# Side-chain substitutions in a nanobody against a Uma2 family endonuclease

The target is a Uma2 family endonuclease from Cytophagales, or possibly one domain of it: MDDVIELTEAEILRGKPMPSRNHSILEGRLSHLILDQYESTFDVLTELDLDLIYGTAIPDICIYPKLTFNWEDDDIIKMTTPPITTIEILSPRQAYEVLASKIRKVYFPSGVQSAWIVMPSVKTVQLFLANDSVQYFRDSIFNDPVTGIELDLKTVFK

The starting binder is a nanobody: EVQLLESGGGEVQPGGSLRLSCAASGFTVSTEVMSWYRQAPGKQREWVSTILKLGGTSYAESVKGRFTISRDNAKNTLYLQMSSLRAEDTAVYYCAAAEVRVKGKMSRLYWGQGTLVTVKP

Modelled complex:
Amino acid sequence: MDDVIELTEAEILRGKPMPSRNHSILEGRLSHLILDQYESTFDVLTELDLDLIYGTAIPDICIYPKLTFNWEDDDIIKMTTPPITTIEILSPRQAYEVLASKIRKVYFPSGVQSAWIVMPSVKTVQLFLANDSVQYFRDSIFNDPVTGIELDLKTVFK
Amino acid sequence: EVQLLESGGGEVQPGGSLRLSCAASGFTVSTEVMSWYRQAPGKQREWVSTILKLGGTSYAESVKGRFTISRDNAKNTLYLQMSSLRAEDTAVYYCAAAEVRVKGKMSRLYWGQGTLVTVKP
């Protein structure tokens, strides 16, 4: 088999590969760690379908202000309000450049204020800020200065 | 102790403007995530706007372009400038602040008592 990344029909419609085991573990663990400490301040939404002014996307995790809703209200199928933060977990079948391009061309122009790329193979989280700042965190306390969210990367990648 | 005191509510004609204030004590406004929420009679509290630690702002779609969140660090005060007001903006408006996380404890959101905004039909 050729080493070229191939997407199924469902993945093409979804716009990214299906998550691997490690991707799935981290999506759950990150959501838990953020909610455990910040639930009163932020909502954590996973696999949210975004319809933003500069493009559509489905980030692995979105951070929003504490939202309000009634379960009795009509659901929102495509979210048009940009999240504060997008979090993308790099999967083996996904090119880093695709995620980085999405951050710069879709998320930040649409009003997202910080973006993370989580790289499981090197136990690293990369933080993008709208001012073109890019920071790397490994084996340390991760901090997003936009929200004040802190995570111990030893716990994230345990 | 954290205290938040809202003011500036009142009655206004459609299309009018109001500026809400939230005086804060027990923490520094410039370093915290702060928000405005509103609650119309018989409805659930609704997120309106947030200002983030670095000063970035977010708005609910229903108020984007009409409301502006800001803060004055010298006065330790959060503001909501409301313009082009509509009947559906009638609500009690609440200021909220995130507590700086204490090690080993969940963060909490502090609320003011609210200020009533009434937009006349």

The site includes a helical stretch around target Gln37, a segment from Pro65 to Asn70, and a patch formed by Ile84, Gln113 and the Pro145–Thr147 loop. The nanobody meets the helix with its CDR3 loop, the middle segment with its framework, and the patch with its CDR2 loop. Numbering runs sequentially along each chain, without an antibody scheme.

Every structure and binding change here is a computational prediction, not an experimental observation. Each design modifies the running best, which is initially the starting nanobody.

## Design 1: V33Q and L54D

Problem: Is the V33Q/L54D variant a stronger or weaker binder than the running best?

Solution: Much weaker, by prediction. In the starting binder, CDR1 Val33 rests against target Phe42, and CDR2 Leu54 against target Pro145 and Val146. The variant has no reliable pose. Polar side chains probably suit these greasy surfaces poorly, though either substitution could be responsible.

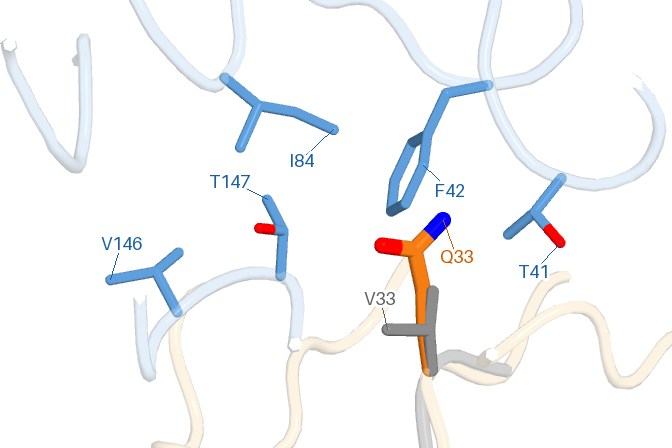
V33Q overlaid on the earlier pose, with the old side chain gray, the new one orange, and target residues including Phe42, Val146 and Thr147 blue. In every panel, a dashed line is a polar contact in that particular model; the discussion ignores those that don't recur across predictions.

## Design 2: L52D

Problem: Might the L52D variant be expected to bind the target more poorly?

Solution: Yes, far poorer binding is expected. CDR2 Leu52 nestles against target Ile84, Gln113 and Val146, and with aspartate there the binder cannot be placed confidently. The likely cost is pushing a charge, which prefers water, into a largely hydrophobic patch.

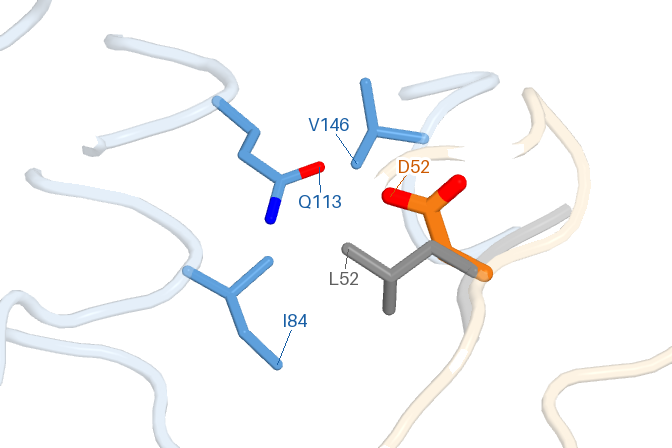
L52D overlaid on the earlier pose, with target Ile84, Gln113 and Val146.

## Design 3: K53T and R108T

Problem: Are K53T and R108T together likely to harm binding?

Solution: Yes, they are predicted to be very harmful. CDR2 Lys53 lies against target Thr147 and Gly148 and forms a backbone-to-backbone hydrogen bond with target Val146. CDR3 Arg108 only grazes target Ser40. No dependable pose emerges, and the two effects cannot be separated.

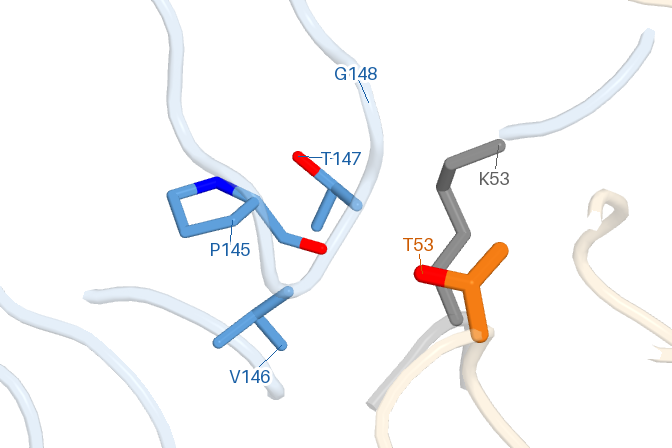
K53T overlaid on the earlier pose, with target Pro145 through Gly148.

## Design 4: R108L

Problem: Does R108L make a stronger or weaker binder than the running best?

Solution: A much weaker one is predicted. Binder Arg108 makes only glancing contact with target Ser40, yet leucine leaves the complex without a convincing pose. The contacts do not explain this sensitivity.

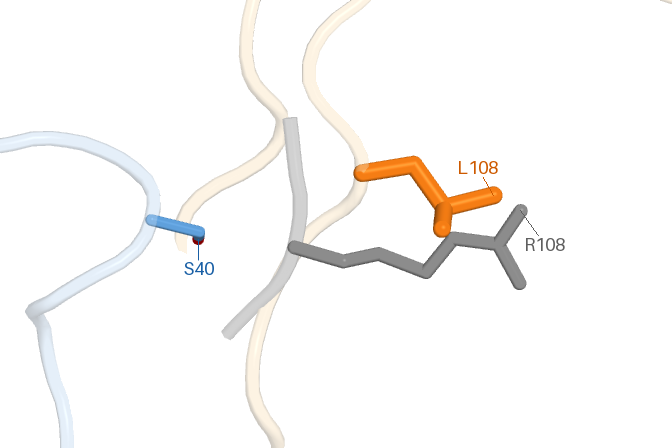
R108L beside target Ser40.

## Design 5: R101G and L109H

Problem: Might the R101G/L109H variant bind more poorly?

Solution: Yes, much poorer binding is expected. In CDR3, Arg101 just brushes target Tyr38, as Leu109 does target Ser40. The variant's placement is uncertain. Glycine might loosen the loop, or histidine might disturb its packing, but such light contacts settle nothing.

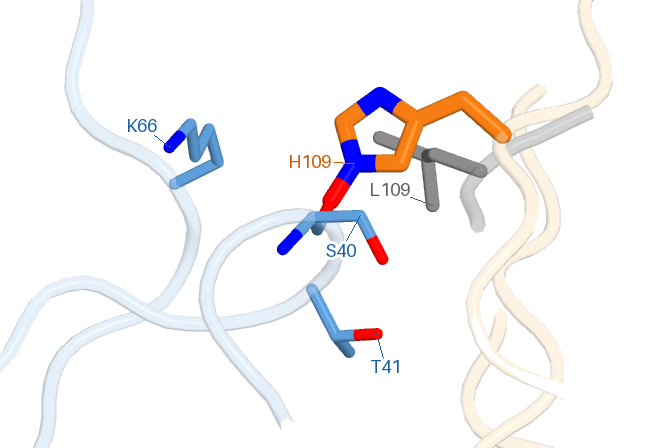
L109H with target Ser40, Thr41 and Lys66.

## Design 6: K53L and L54I

Problem: Are K53L and L54I likely to be harmful to binding?

Solution: No, they are predicted to be highly beneficial, and this design becomes the running best. Binder Leu53 keeps the backbone bond to target Val146 and now covers target Pro145, Val146 and Thr147. Binder Ile54 touches target Val146, where leucine also reached Pro145.

Elsewhere, binder Trp47, Val100 and Met106 gain contacts with target Leu67, Phe42 and Asp36, respectively, while binder Ser107 loses a hydrogen bond to target Ser40. Leucine at 53 plausibly matches the uncharged target loop better than lysine, although neither substitution is tested alone.

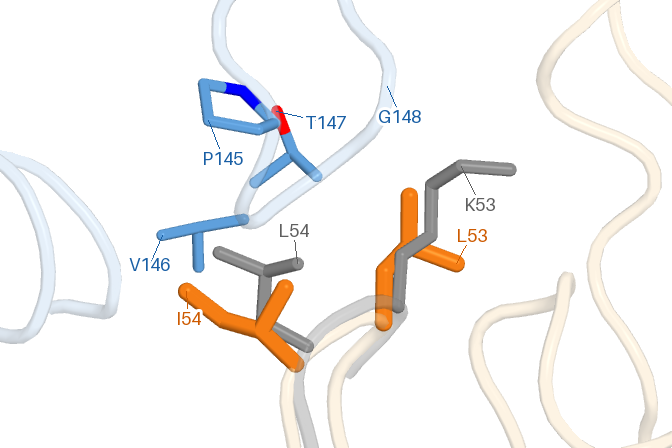
K53L and L54I with target Pro145 through Gly148.

## Design 7: V100P

Problem: Is the V100P variant a stronger or weaker binder than the running best?

Solution: Far weaker, as modelled. CDR3 Val100 sits against target Tyr38, Phe42 and Gly148, whereas proline makes no lasting contact. Binder Trp47 and Ser107 also lose packing, though Arg101 and Leu109 gain some. Proline restricts the backbone and may bend the loop out of its fit.

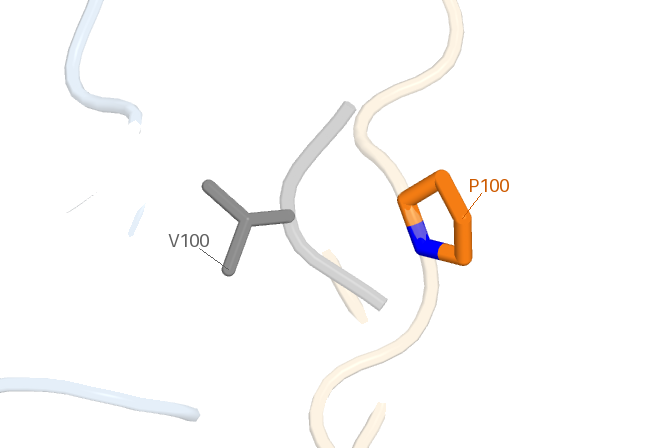
V100P, with the old binder overlaid on the new pose and no target residue close enough to draw.

## Design 8: T50W and S107W

Problem: Should we expect the T50W/S107W variant to bind more poorly?

Solution: Yes, the prediction is far poorer. CDR2 Thr50 touches target Pro65. CDR3 Ser107 hydrogen-bonds to the target's Gln37 backbone and Thr41, and leans on target Tyr38. The variant yields no trustworthy pose. Tryptophan's rigid rings could crowd either position.

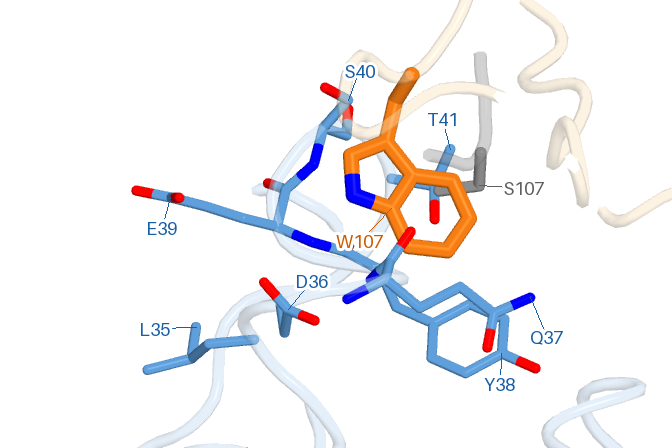
S107W overlaid on the earlier pose, with target Leu35 through Thr41.

## Design 9: L53V and S107I

Problem: Is combining L53V with S107I likely to hurt binding?

Solution: Yes, a large loss is predicted. Valine shortens binder Leu53, which spans target Pro145 to Thr147, and isoleucine removes the hydroxyl that binder Ser107 offers target Gln37 and Thr41. Either could matter, and there is no reliable pose to inspect.

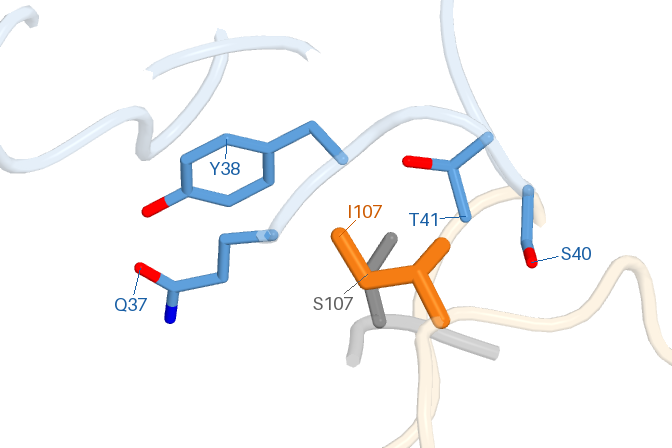
S107I overlaid on the earlier pose, with target Gln37, Tyr38, Ser40 and Thr41.

## Design 10: M106K

Problem: Does M106K give a stronger or weaker binder than the running best?

Solution: Stronger, by prediction, so it joins K53L and L54I in the running best. CDR3 Met106 simply rests against target Asp36, Gln37 and Ser40. Lysine instead forms a salt bridge with Asp36 and a hydrogen bond to its backbone. Both side chains are long and flexible, so the gain probably comes from pairing a positive tip with the target's acid.

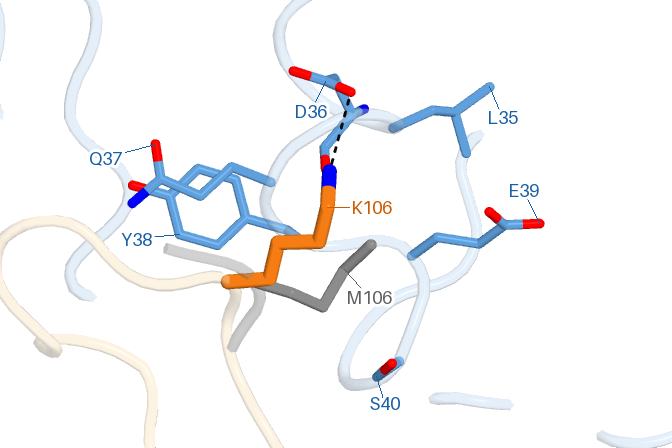
M106K with target Leu35 through Ser40.

## Design 11: R101N and S107R

Problem: Might the R101N/S107R variant be expected to bind more poorly?

Solution: No, predicted binding is similar, and the running best stays. Binder Asn101 gives up arginine's contact with target Gly148. Binder Arg107 keeps the backbone-to-backbone bond with target Gln37 and trades serine's other hydrogen bonds for ones to target Gln37 and Tyr38. Binder Val33 gains target Phe42, while binder Val100 loses target Tyr38 and Gly148.

Position 107 thus seems able to hold a large side chain that is flexible and polar, although the two substitutions may offset each other.

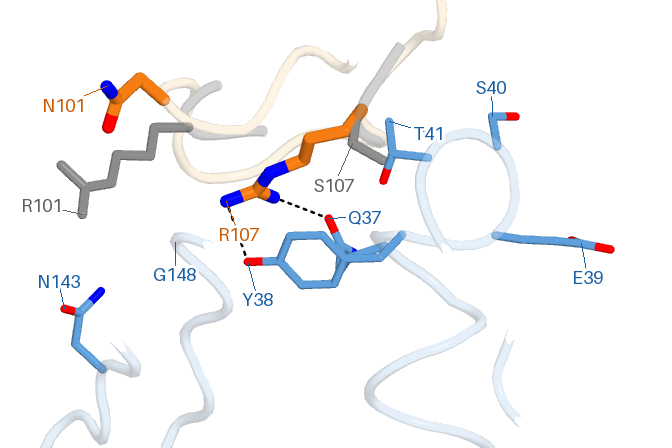
S107R and R101N with target Gln37 through Thr41, Asn143 and Gly148.

## Design 12: I54L and K103L

Problem: Are I54L and K103L likely to harm binding?

Solution: No, a benefit is predicted, and both enter the running best. Binder residue 54 touches target Pro145 and Val146 before and after. CDR3 Lys103 has no stable partner, but Leu103 lies against target Glu150, perhaps along the nonpolar stem of its side chain. Binder Val100 also exchanges target Tyr38 for Thr147. The added packing may explain the gain, but the credit belongs to the pair.

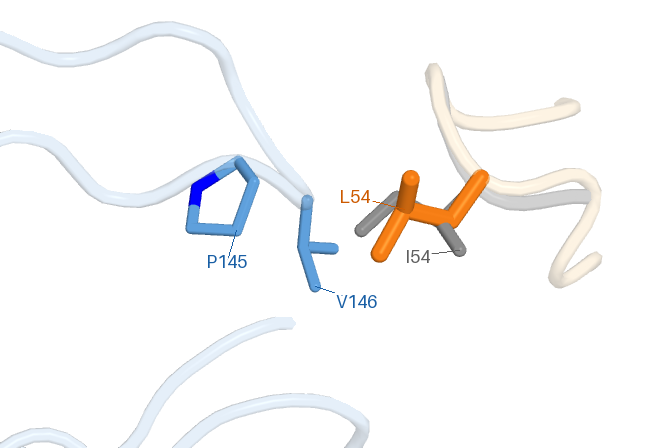
I54L with target Pro145 and Val146.

## Design 13: E99R

Problem: Is the E99R variant a stronger or weaker binder than the running best?

Solution: Much weaker, as computed. Neither side chain at CDR3 position 99 holds a target contact. Yet binder Val100 loses target Phe42 and Thr147, and binder Trp47 loses target Leu67. New contacts, including a salt bridge from binder Lys106 to target Glu39, do not compensate. Reversing the charge may reshape CDR3.

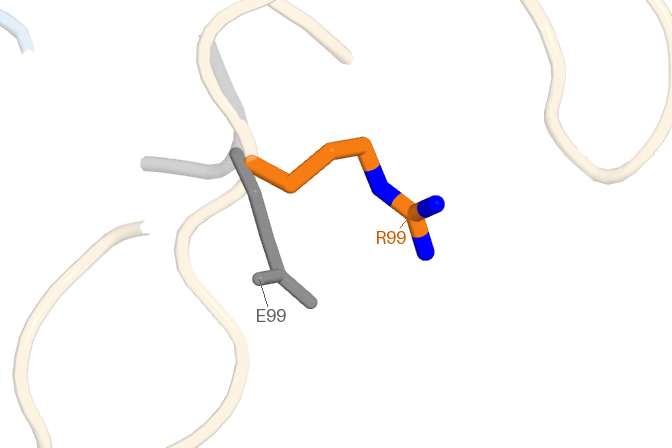
E99R, with no target residue close enough to draw.

## Design 14: L103S and K106G

Problem: Might the L103S/K106G variant bind the target more poorly?

Solution: Yes, far poorer binding is expected. Binder Ser103 lets go of target Glu150, and binder Gly106 merely skims target Gln37, without lysine's bonds to target Asp36. Binder Tyr37, Trp47 and Val100 lose packing too, although Ser107 gains hydrogen bonds to target Ser40. Trimming both side chains probably leaves CDR3 poorly anchored.

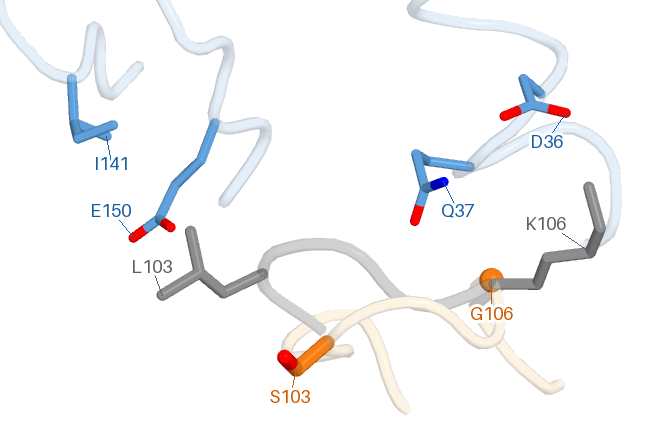
K106G and L103S with target Asp36, Gln37, Ile141 and Glu150.

## Design 15: T50H

Problem: Is T50H likely to be harmful to binding?

Solution: Yes, it is predicted to be harmful, though not drastically. In the running best, Thr50 scarcely reaches target Pro65, while histidine presses against target Pro65 and Ile84. However, framework Tyr37 loses its hold on target Lys66, and framework Gln44 moves from target Asn70 to Thr68. The larger ring may gain local contact by displacing the framework.

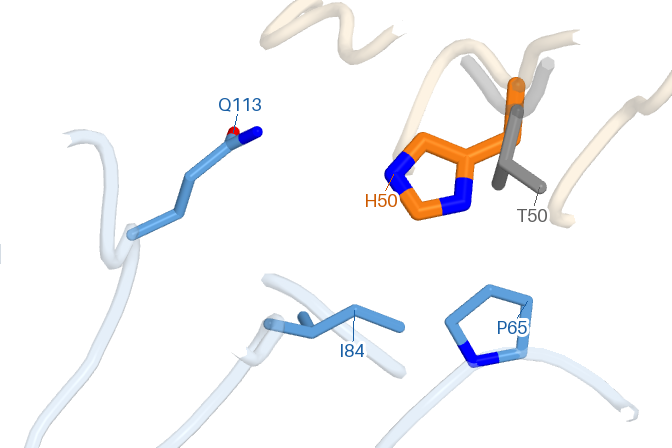
T50H with target Pro65, Ile84 and Gln113.

## Design 16: E99Y

Problem: Does E99Y make a stronger or weaker binder than the running best?

Solution: A far weaker one is predicted. Like glutamate, binder Tyr99 has no steady target partner. Framework Tyr37 and Arg45 lose hydrogen bonds to target Lys66 and Thr68, while binder Gln44 and Glu46 find new contacts around target Thr68 and Phe69. Since both arginine and neutral tyrosine fare badly, Glu99 may support the binder's shape, though its contacts cannot show how.

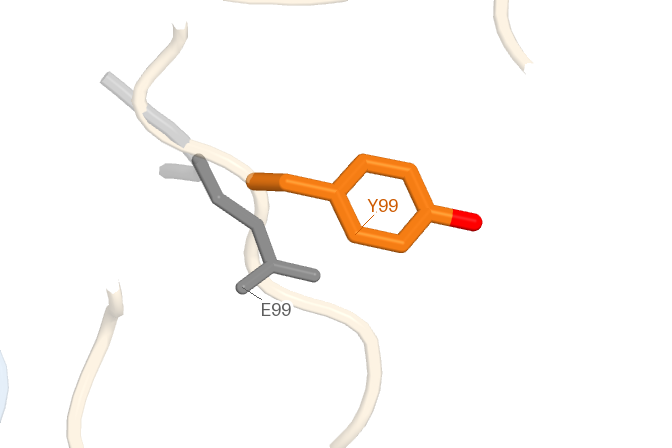
E99Y, with no target residue close enough to draw.

## The overall best: K53L, K103L and M106K

Design 12 ranks highest, with a confidently modelled interface and far better predicted binding than the start. Position 54 is leucine again, leaving three net substitutions.

Its sequence is: EVQLLESGGGEVQPGGSLRLSCAASGFTVSTEVMSWYRQAPGKQREWVSTILLLGGTSYAESVKGRFTISRDNAKNTLYLQMSSLRAEDTAVYYCAAAEVRVLGKKSRLYWGQGTLVTVKP

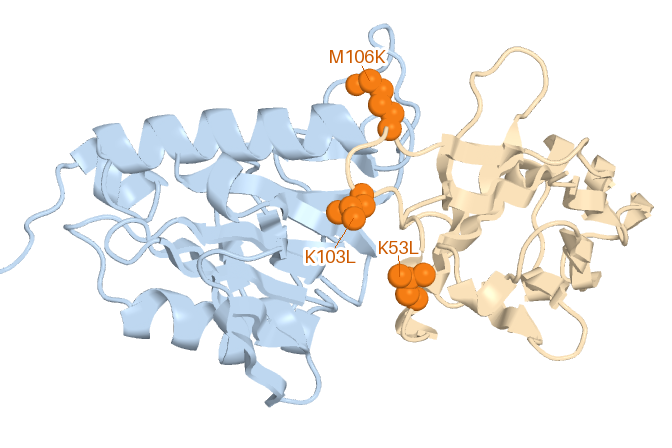
The whole final complex, with the target pale blue, the binder pale orange, and the K53L, K103L and M106K side chains as orange spheres.

## What this target wants from a binder

The predictions favor a hydrophobic CDR2, with leucines at 52, 53 and 54 covering target Ile84 and the Pro145–Thr147 loop. In CDR3, they favor valine at 100 against target Phe42, lysine at 106 beside target Asp36, and a hydrogen-bonding side chain at 107 near target Gln37. Binder Leu103 also appears useful, though it is never tested alone. Framework Tyr37, Gln44, Arg45 and Trp47 hold the target's Pro65–Asn70 segment.

On the binder, the predictions argue against aspartate at 52, proline at 100 and rings at 50, and less directly against large hydrophobic residues at 107. They also favor keeping Glu99 and Arg108, even though these make little or no contact with the target.